Minibinder design against immunity protein 50

The target was immunity protein 50 of a polymorphic toxin system.

Target sequence: MTLSMEQVSKVSEAFHRFEDGLIISFEFFYLPNEPLAAQVIFHARDHRIKGNVWKKVKVIVGAVEELSAKIKGNQFNSICSGVRILKFDDVWCVEIDGNYDMDADPTSLAQIREDGELYIIGRQIKILEIED

Starting 85-residue minibinder: MIQVRIRIKKKGKKYRVKVFLQEDDDSEPDVITVDISDGEEKYVEIKNEDFKNISAKISFEDGEVVAEVKYEDDEISVQKDIEVQ

In silico complex, binder last:
């Protein structure tokens, strides 16, 4: 099941692009007779709810065309500049805590490939909010 | 043990410095945000019911952001990840 851009935007807004949250996991899967898939679990504040309520959110990218993870062993799992879930033509990009100006989104996949360190590019996206 | 982690990202003509305060690696962080320009020096007193008497001096000199964290009467672990991006 793949989401519309409007549905993705609503979740992104609800969690303020997962800013100030945590990366819990980043996984990719080679399953028999299926395209490459990847997922990331975030732990972040749900700003739709009054108070300091945190949830886990799983972002699943199907039919992955490319992913990159440049991670040092002493790197913090906190999200400073947020998570960008963008669509370029027929593909989705999940870009995590990138080196871009916080006030600007990347405008092309080429920019993400050049400047990004942790991202997933694929044709399908699914987002699941997990109750704690 | 209180962990203090410092992240820096570009935000327009300024740099946004975020100070993440956590009791452990899995704890939900408290985050203090300071925007700073080249040549500026800012002092932030971090007043949080869980992290009392923590202060930070944040300066930006010669293309580098430097953060000095100070605390009183408590043992605190300070970990810095300061990158100009």
């Amino acid at each position: 099941m793949t989401l519309s851009m409007e549905q993705v935007s609503k979740v992104s807004e609800a969690f303020h692009r997962f800013e100030d949250g945590l990366i819990i996991s980043f996984e990719f899967f080679y399953l028999p007779n299926e395209p490459l898939a990847a997922q990331v679990i975030f732990h972040a504040r749900d700003h739709r709810i009054k108070g300091n309520v945190w949830k886990k959110v799983k972002v699943i990218v199907g039919a992955v065309e490319e992913l990159s993870a440049k991670i040092k062993g002493n790197q913090f799992n906190s999200i400073c500049s947020g998570v960008r879930i963008l669509k370029f033509d027929d593909v989705w990009c999940v870009e995590i805590d990138g080196n871009y100006d916080m006030d600007a989104d990347p405008t092309s996949l080429a920019q993400i490939r050049e400047d990004g360190e942790l991202y997933i590019i694929g044709r399908q996206i699914k987002i699941l909010e997990i109750e704690d | 043990m209180i962990q203090v982690r410092i992240r820096i990202k570009k935000k327009g003509k300024k740099y946004r410095v975020k100070v993440f305060l956590q009791e452990d690696d899995d704890s939900e962080p408290d985050v203090i945000t300071v925007d700073i320009s080249d040549g500026e020096e800012k002092y932030v007193e971090i007043k949080n019911e869980d992290f009392k008497n923590i202060s930070a001096k944040i300066s930006f000199e010669d293309g580098e952001v430097v953060a000095e964290v100070k605390y009183e009467d408590d043992e605190i672990s300070v970990q810095k990840d300061i990158e100009v991006q």

The site was built largely from target loops: the acidic pair E19 and D20, the stretch from F76 to S81, and the acid-rich stretch from D97 to D103. Target strand residues L22 and W54 lay alongside. All structures and binding outcomes here were computed rather than measured. Each design was made from, and compared with, the parent sequence, meaning the best one so far. Edits always name binder residues.

Design 1. K18V/E28L changed a strand 2 lysine that formed salt bridges with target E19 and D20 and contacted target C80, and a loop glutamate resting on target W54. Predicted binding was far weaker, with no reliable docking position. Valine cannot pair with acids, a plausible cause, although E28L may have contributed.

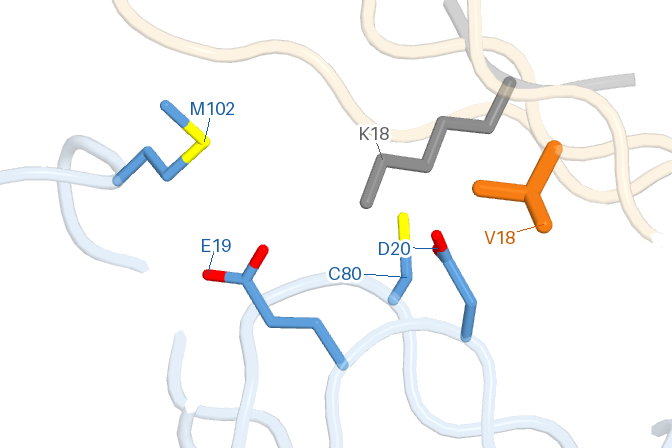
K18V near target E19, D20 and C80, with the old side chain gray, the new one orange and target residues blue. Each close-up shows one of several predicted models, with close polar atoms joined by dashes; some don't hold up in repeat predictions, and the text doesn't count them.

Design 2. D25E/Q85E altered loop residues that only grazed the target, D25 at L22 and N77, and Q85 at N99. Predicted affinity was essentially unchanged. The glutamates still just brushed target N77 and N99, suggesting that these side chains mattered little.

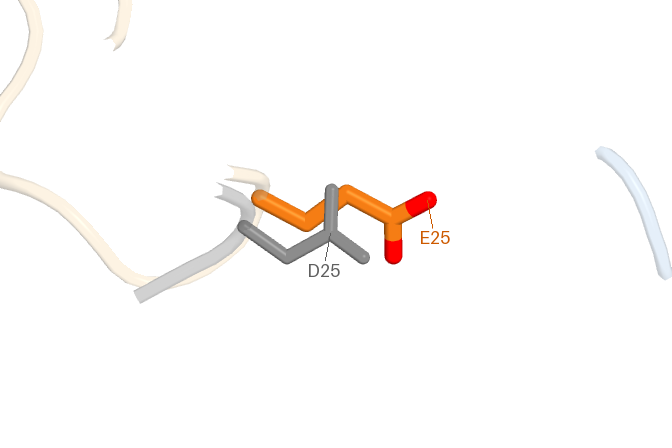
D25E, with no target residue close enough to draw.

Design 3. R5Q/K11P fell in strand 1, where R5 lay against target F76, and K11 touched target M102 and paired with D103. The pair was computed to be highly unfavorable, and the complex could not be modelled with confidence. Proline removes the charge and may also have distorted the strand.

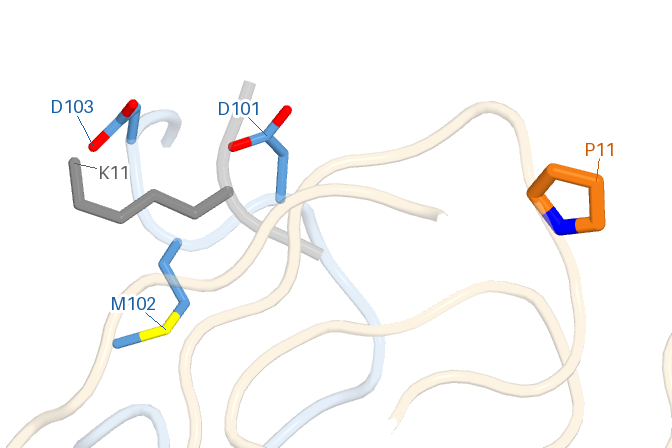
K11P overlaid on the parent's pose, near target D101, M102 and D103.

Design 4. K9L/K11R replaced the lysine paired with target D103, along with K9, which lay against target C80, S81 and M102 and hydrogen-bonded to the backbone of D97 and G98. Predicted affinity fell sharply, and the binder's placement became uncertain. Arginine keeps the charge, so suspicion fell mainly on leucine, whose side chain cannot donate hydrogen bonds.

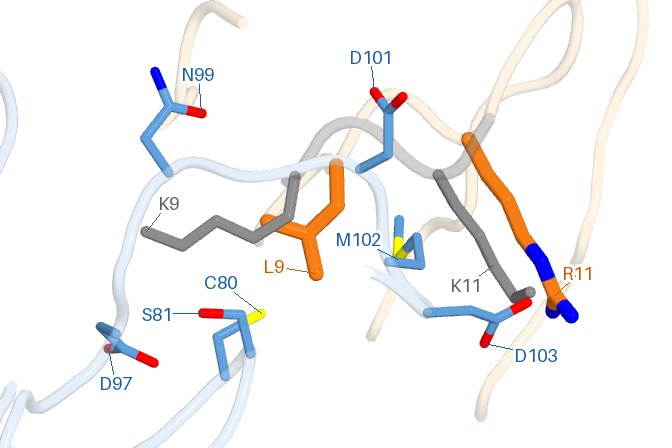
K9L/K11R near target C80, D97, M102 and D103.

Design 5. K11Q/K18R exchanged the lysines that paired with target D103 and with target E19 and D20, respectively. Predicted binding was much weaker, with no dependable arrangement of the chains. Either the lost charge at 11 or arginine's bulkier tip at 18 could have been responsible.

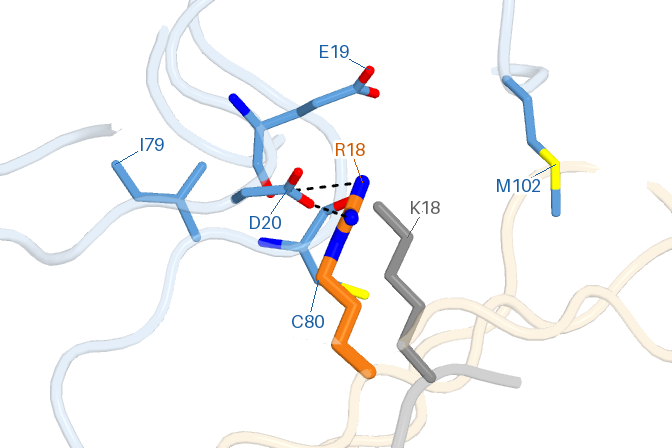
K18R near target E19, D20 and C80.

Design 6. In K10E/K80R, strand 1 residue K10 had shared a backbone hydrogen bond with target M102, while K80 in strand 7 had only skimmed target F76. The edits were computed to be very unfavorable, and docking was unresolved. Glutamate could still make the backbone bond, so repulsion from the acidic target loop was a likelier explanation.

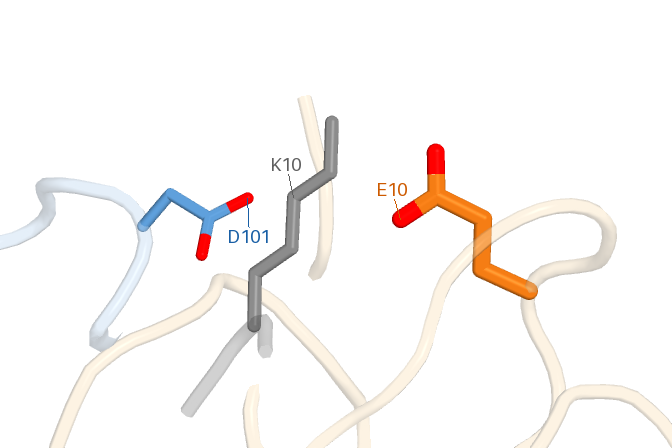
K10E overlaid on the parent's pose, near target D101.

Design 7. R7K/E28P changed the glutamate on target W54 and a strand 1 arginine that bonded to the backbone of target S78, touched C80 and paired with D97. Predicted binding was stronger, and this became the parent sequence. Both new residues kept those contacts. Binder K9 gained a salt bridge with target D97 and binder K10 reached target D101, although binder K11 no longer packed against target D103. The smaller lysine may have let K9 share D97, while proline may have stiffened its loop and offered a ring to the tryptophan. Neither edit was tried alone.

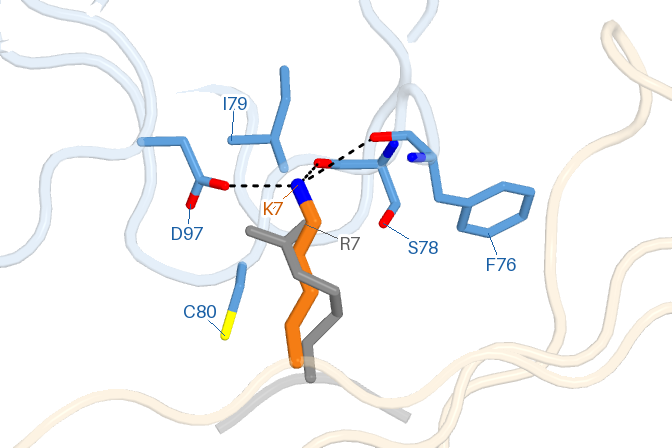
R7K near target S78, C80 and D97.

Design 8. R5I/K18V removed the arginine on target F76 and the lysine bridging target E19 and D20. Predicted affinity was far lower, and no trustworthy complex emerged. K18V was shared with design 1, which strengthened the case against losing that lysine without isolating it.

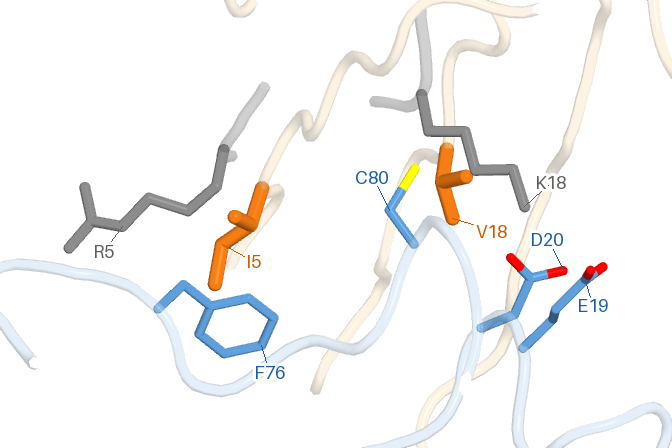
K18V/R5I near target E19, D20, F76 and C80.

Design 9. K18E/F20M altered strand 2, where K18 paired with target E19 and D20, and F20 covered target F76, S78 and C80. The combination was computed to be strongly unfavorable, leaving the binder without a well-defined position. Glutamate was probably repelled by the acidic pair, and methionine gave up a flat packing surface.

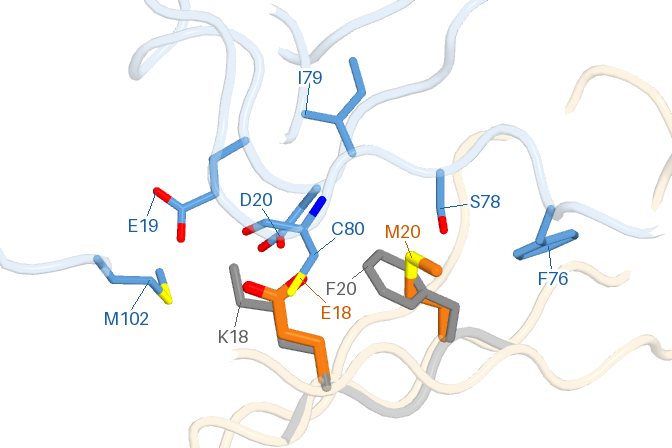
K18E/F20M overlaid on the parent's pose, near target E19, D20, F76 and C80.

Design 10. R5H/V78L changed the arginine on target F76 and a strand 7 valine with no steady target contact. Predicted affinity was higher, so both edits passed into the parent sequence. H5 stayed on target F76 and hydrogen-bonded to target S78, while L78 remained off the interface. Binder Q3 met target F76 as binder F20 left it, and binder K7 and E49 gained hydrogen bonds to target S78 and N52, respectively. Histidine's compact, polar ring may suit a spot bordered by phenylalanine and serine, though leucine could have helped through the fold.

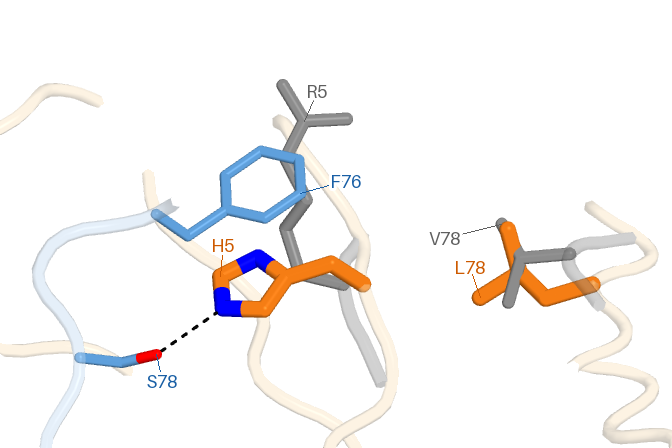
R5H/V78L with target F76 and S78.

Design 11. K7Q/E49H replaced the lysine that paired with target D97 and bonded to F76 and S78, and the loop glutamate bonded to target N52. Predicted binding was weaker. Q7 held on to target S78 and C80 but lost D97 and F76, and H49 made no lasting contact. The missing salt bridge or the lost N52 bond could account for the decline.

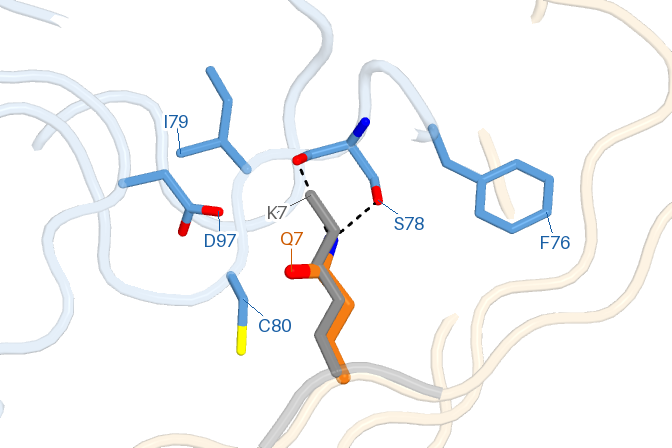
K7Q near target F76, S78, C80 and D97.

Design 12. K7N/K10Y changed the same lysine at target S78 and D97, together with K10, which lay against target D101 and bonded to the backbone of M102. Predicted affinity dropped steeply, and the model gave no reliable placement. Both edits removed positive charge beside the acidic loop, and asparagine was probably too short to span lysine's partners.

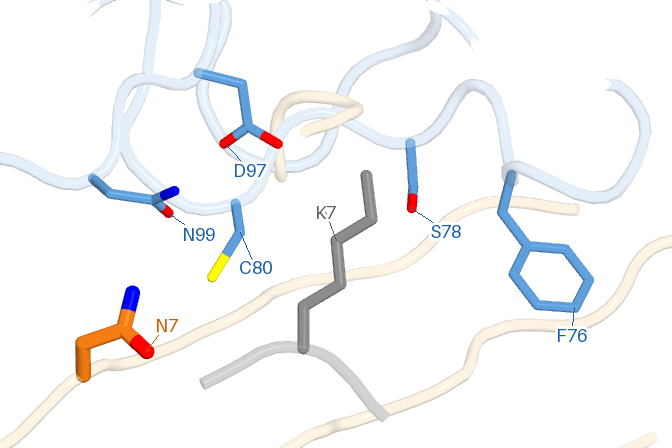
K7N overlaid on the parent's pose, near target S78, C80 and D97.

Design 13. K7F/P28I swapped the lysine at target S78 and D97 and the proline on target W54. Predicted binding was far weaker. I28 still touched target W54, and F7 lay against target F76, S78 and C80, but position 7 lost its hydrogen bonds and salt bridge. Binder H5 also lost its bond to target S78. Nonpolar packing apparently could not replace this polar network.

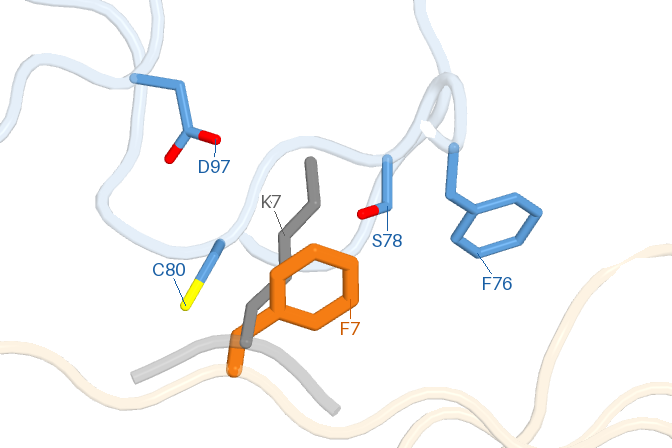
K7F near target F76, S78, C80 and D97.

Design 14. F20W/Q85N changed the ring lying on target D20, S78 and C80, and the terminal glutamine against target N99. The pair was computed to be unfavorable. W20 additionally reached target I79, but N85 drew back from target N99, and binder Q3 and K9 stopped packing on target F76 and D97, respectively. The larger ring may have nudged the sheet out of place.

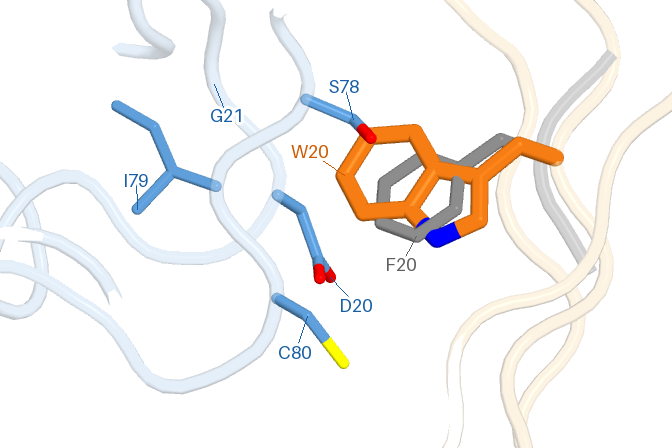
F20W near target D20, S78, I79 and C80.

Design 15. F20M/Q22S replaced that same ring and a strand 2 glutamine hydrogen-bonded to target N77. Predicted affinity was much lower. M20 traded target D20 for F76, and S22 touched target F76 without bonding to N77. The side chains of binder H5 and K7 lost their bonds to the target S78 side chain, suggesting a shifted sheet that a new salt bridge from binder R16 to target E19 did not offset.

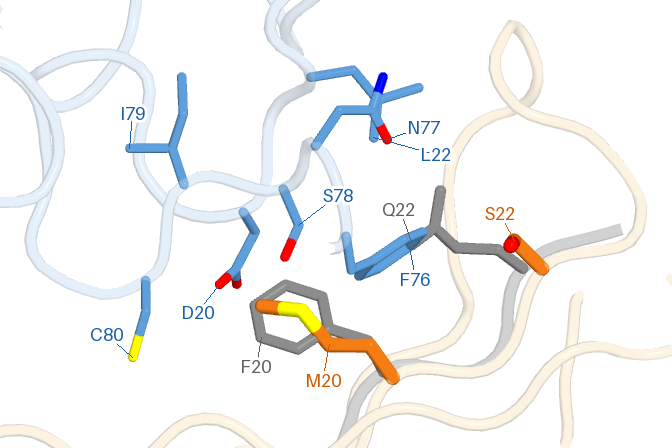
F20M/Q22S near target D20, F76, N77, S78 and C80.

Design 16. K11E/K18R changed the lysine paired with target D103 and the one paired with target E19 and D20. Predicted binding weakened greatly, and no convincing docked structure was found. Glutamate would be expected to repel D103, but K18R also featured in design 5 and could have shared the blame.

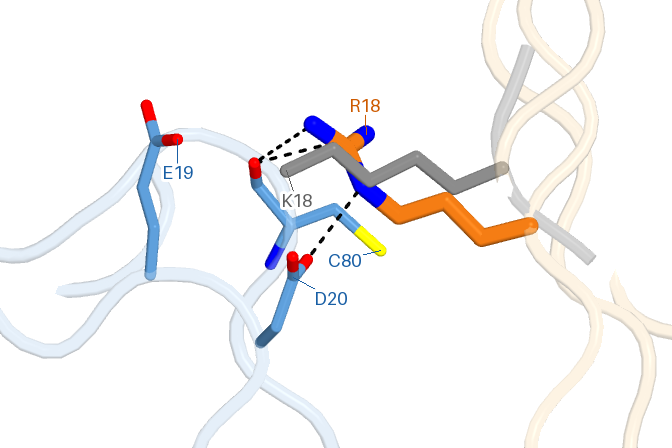
K18R near target E19, D20 and C80.

Design 17. P28A/V31L altered the proline on target W54 and a strand 3 valine on target D20. These edits were computed to be highly unfavorable. Both contacts survived, yet binder H5 and K7 lost their bonds to the target S78 side chain, and binder Q3 left target F76. The local contacts did not explain so large a drop, though a looser loop or crowding by leucine might have.

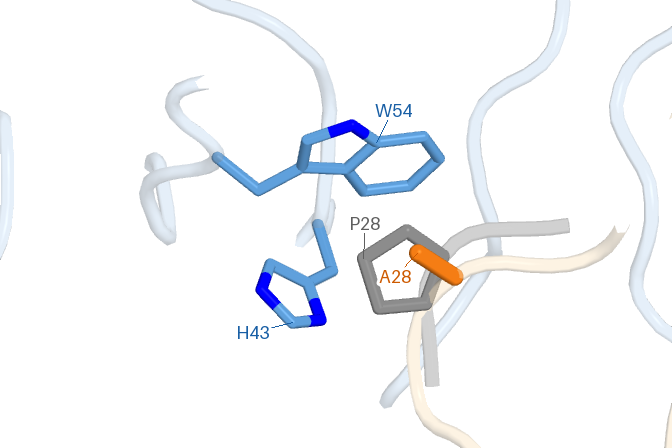
P28A near target H43 and W54.

Design 18. K11R/P28K replaced the lysine at target M102 and D103 and the proline on target W54. Predicted affinity was lower. R11 kept the salt bridge, and K28 stayed on target W54 while bonding to the backbone of N52. However, binder Q3, K10 and Q22 lost their respective contacts with target F76, D101 and N77, perhaps because the loop lacked proline's rigidity. The binder still docked with K11R, which pointed to K9L as the larger problem in design 4.

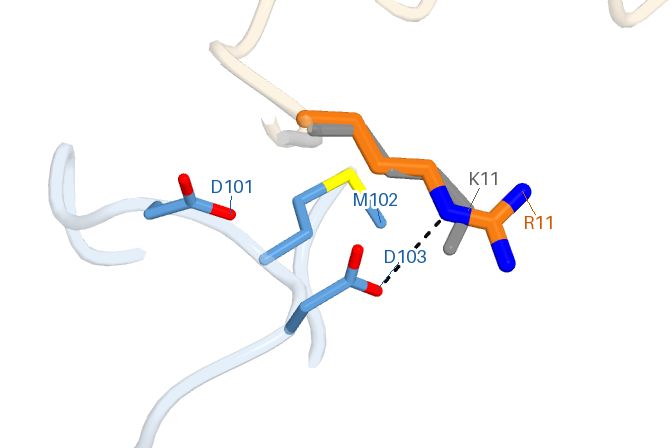
K11R near target D101, M102 and D103.

Design 19. E49D/Q85N shortened the loop residues touching target N52 and N99. Predicted binding was about the same, and the parent sequence stood. D49 kept the hydrogen bond, while N85 lost steady contact. The N99 contact therefore seemed dispensable, making F20W the likelier cause in design 14.

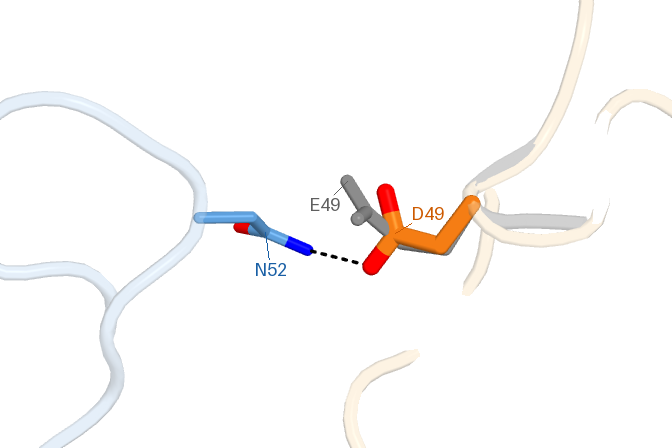
E49D near target N52.

The best overall was design 10, carrying R5H/R7K/E28P/V78L. Its interface was modelled with confidence, and its predicted binding was far stronger than that of the starting design.

Final sequence: MIQVHIKIKKKGKKYRVKVFLQEDDDSPPDVITVDISDGEEKYVEIKNEDFKNISAKISFEDGEVVAEVKYEDDEISLQKDIEVQ

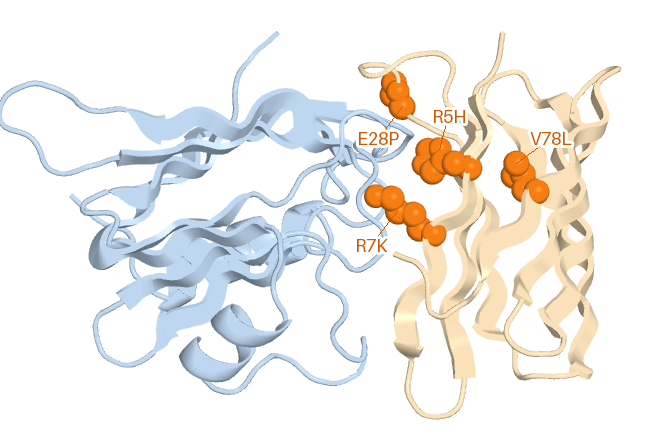
The final complex, with the target pale blue, the binder pale orange and side chains that differ from the start as orange spheres.

The predictions favored a binder sheet presenting lysines to the target's acidic loops: K7 and K9 at D97, K10 beside D101, K11 at D103, and K18 at E19 and D20. Lysine suits these spots because its carbon chain can pack against neighbors such as target C80 and M102 while its tip pairs with an acid. Around target F76 to C80, they favored a small polar ring at binder position 5, phenylalanine at 20 and a hydrogen-bonding glutamine at 22. Proline at 28 and 29 met target W54, valine at 31 met target D20, and either acid at 49 served target N52. Binder positions 25 and 85 tolerated modest changes.

The predictions argued against neutral or acidic replacements for the interface lysines, resizing F20 and removing P28. Every design that changed K18, even to arginine, lost its reliable placement. Because all edits came in pairs, these preferences remain inferences about individual positions.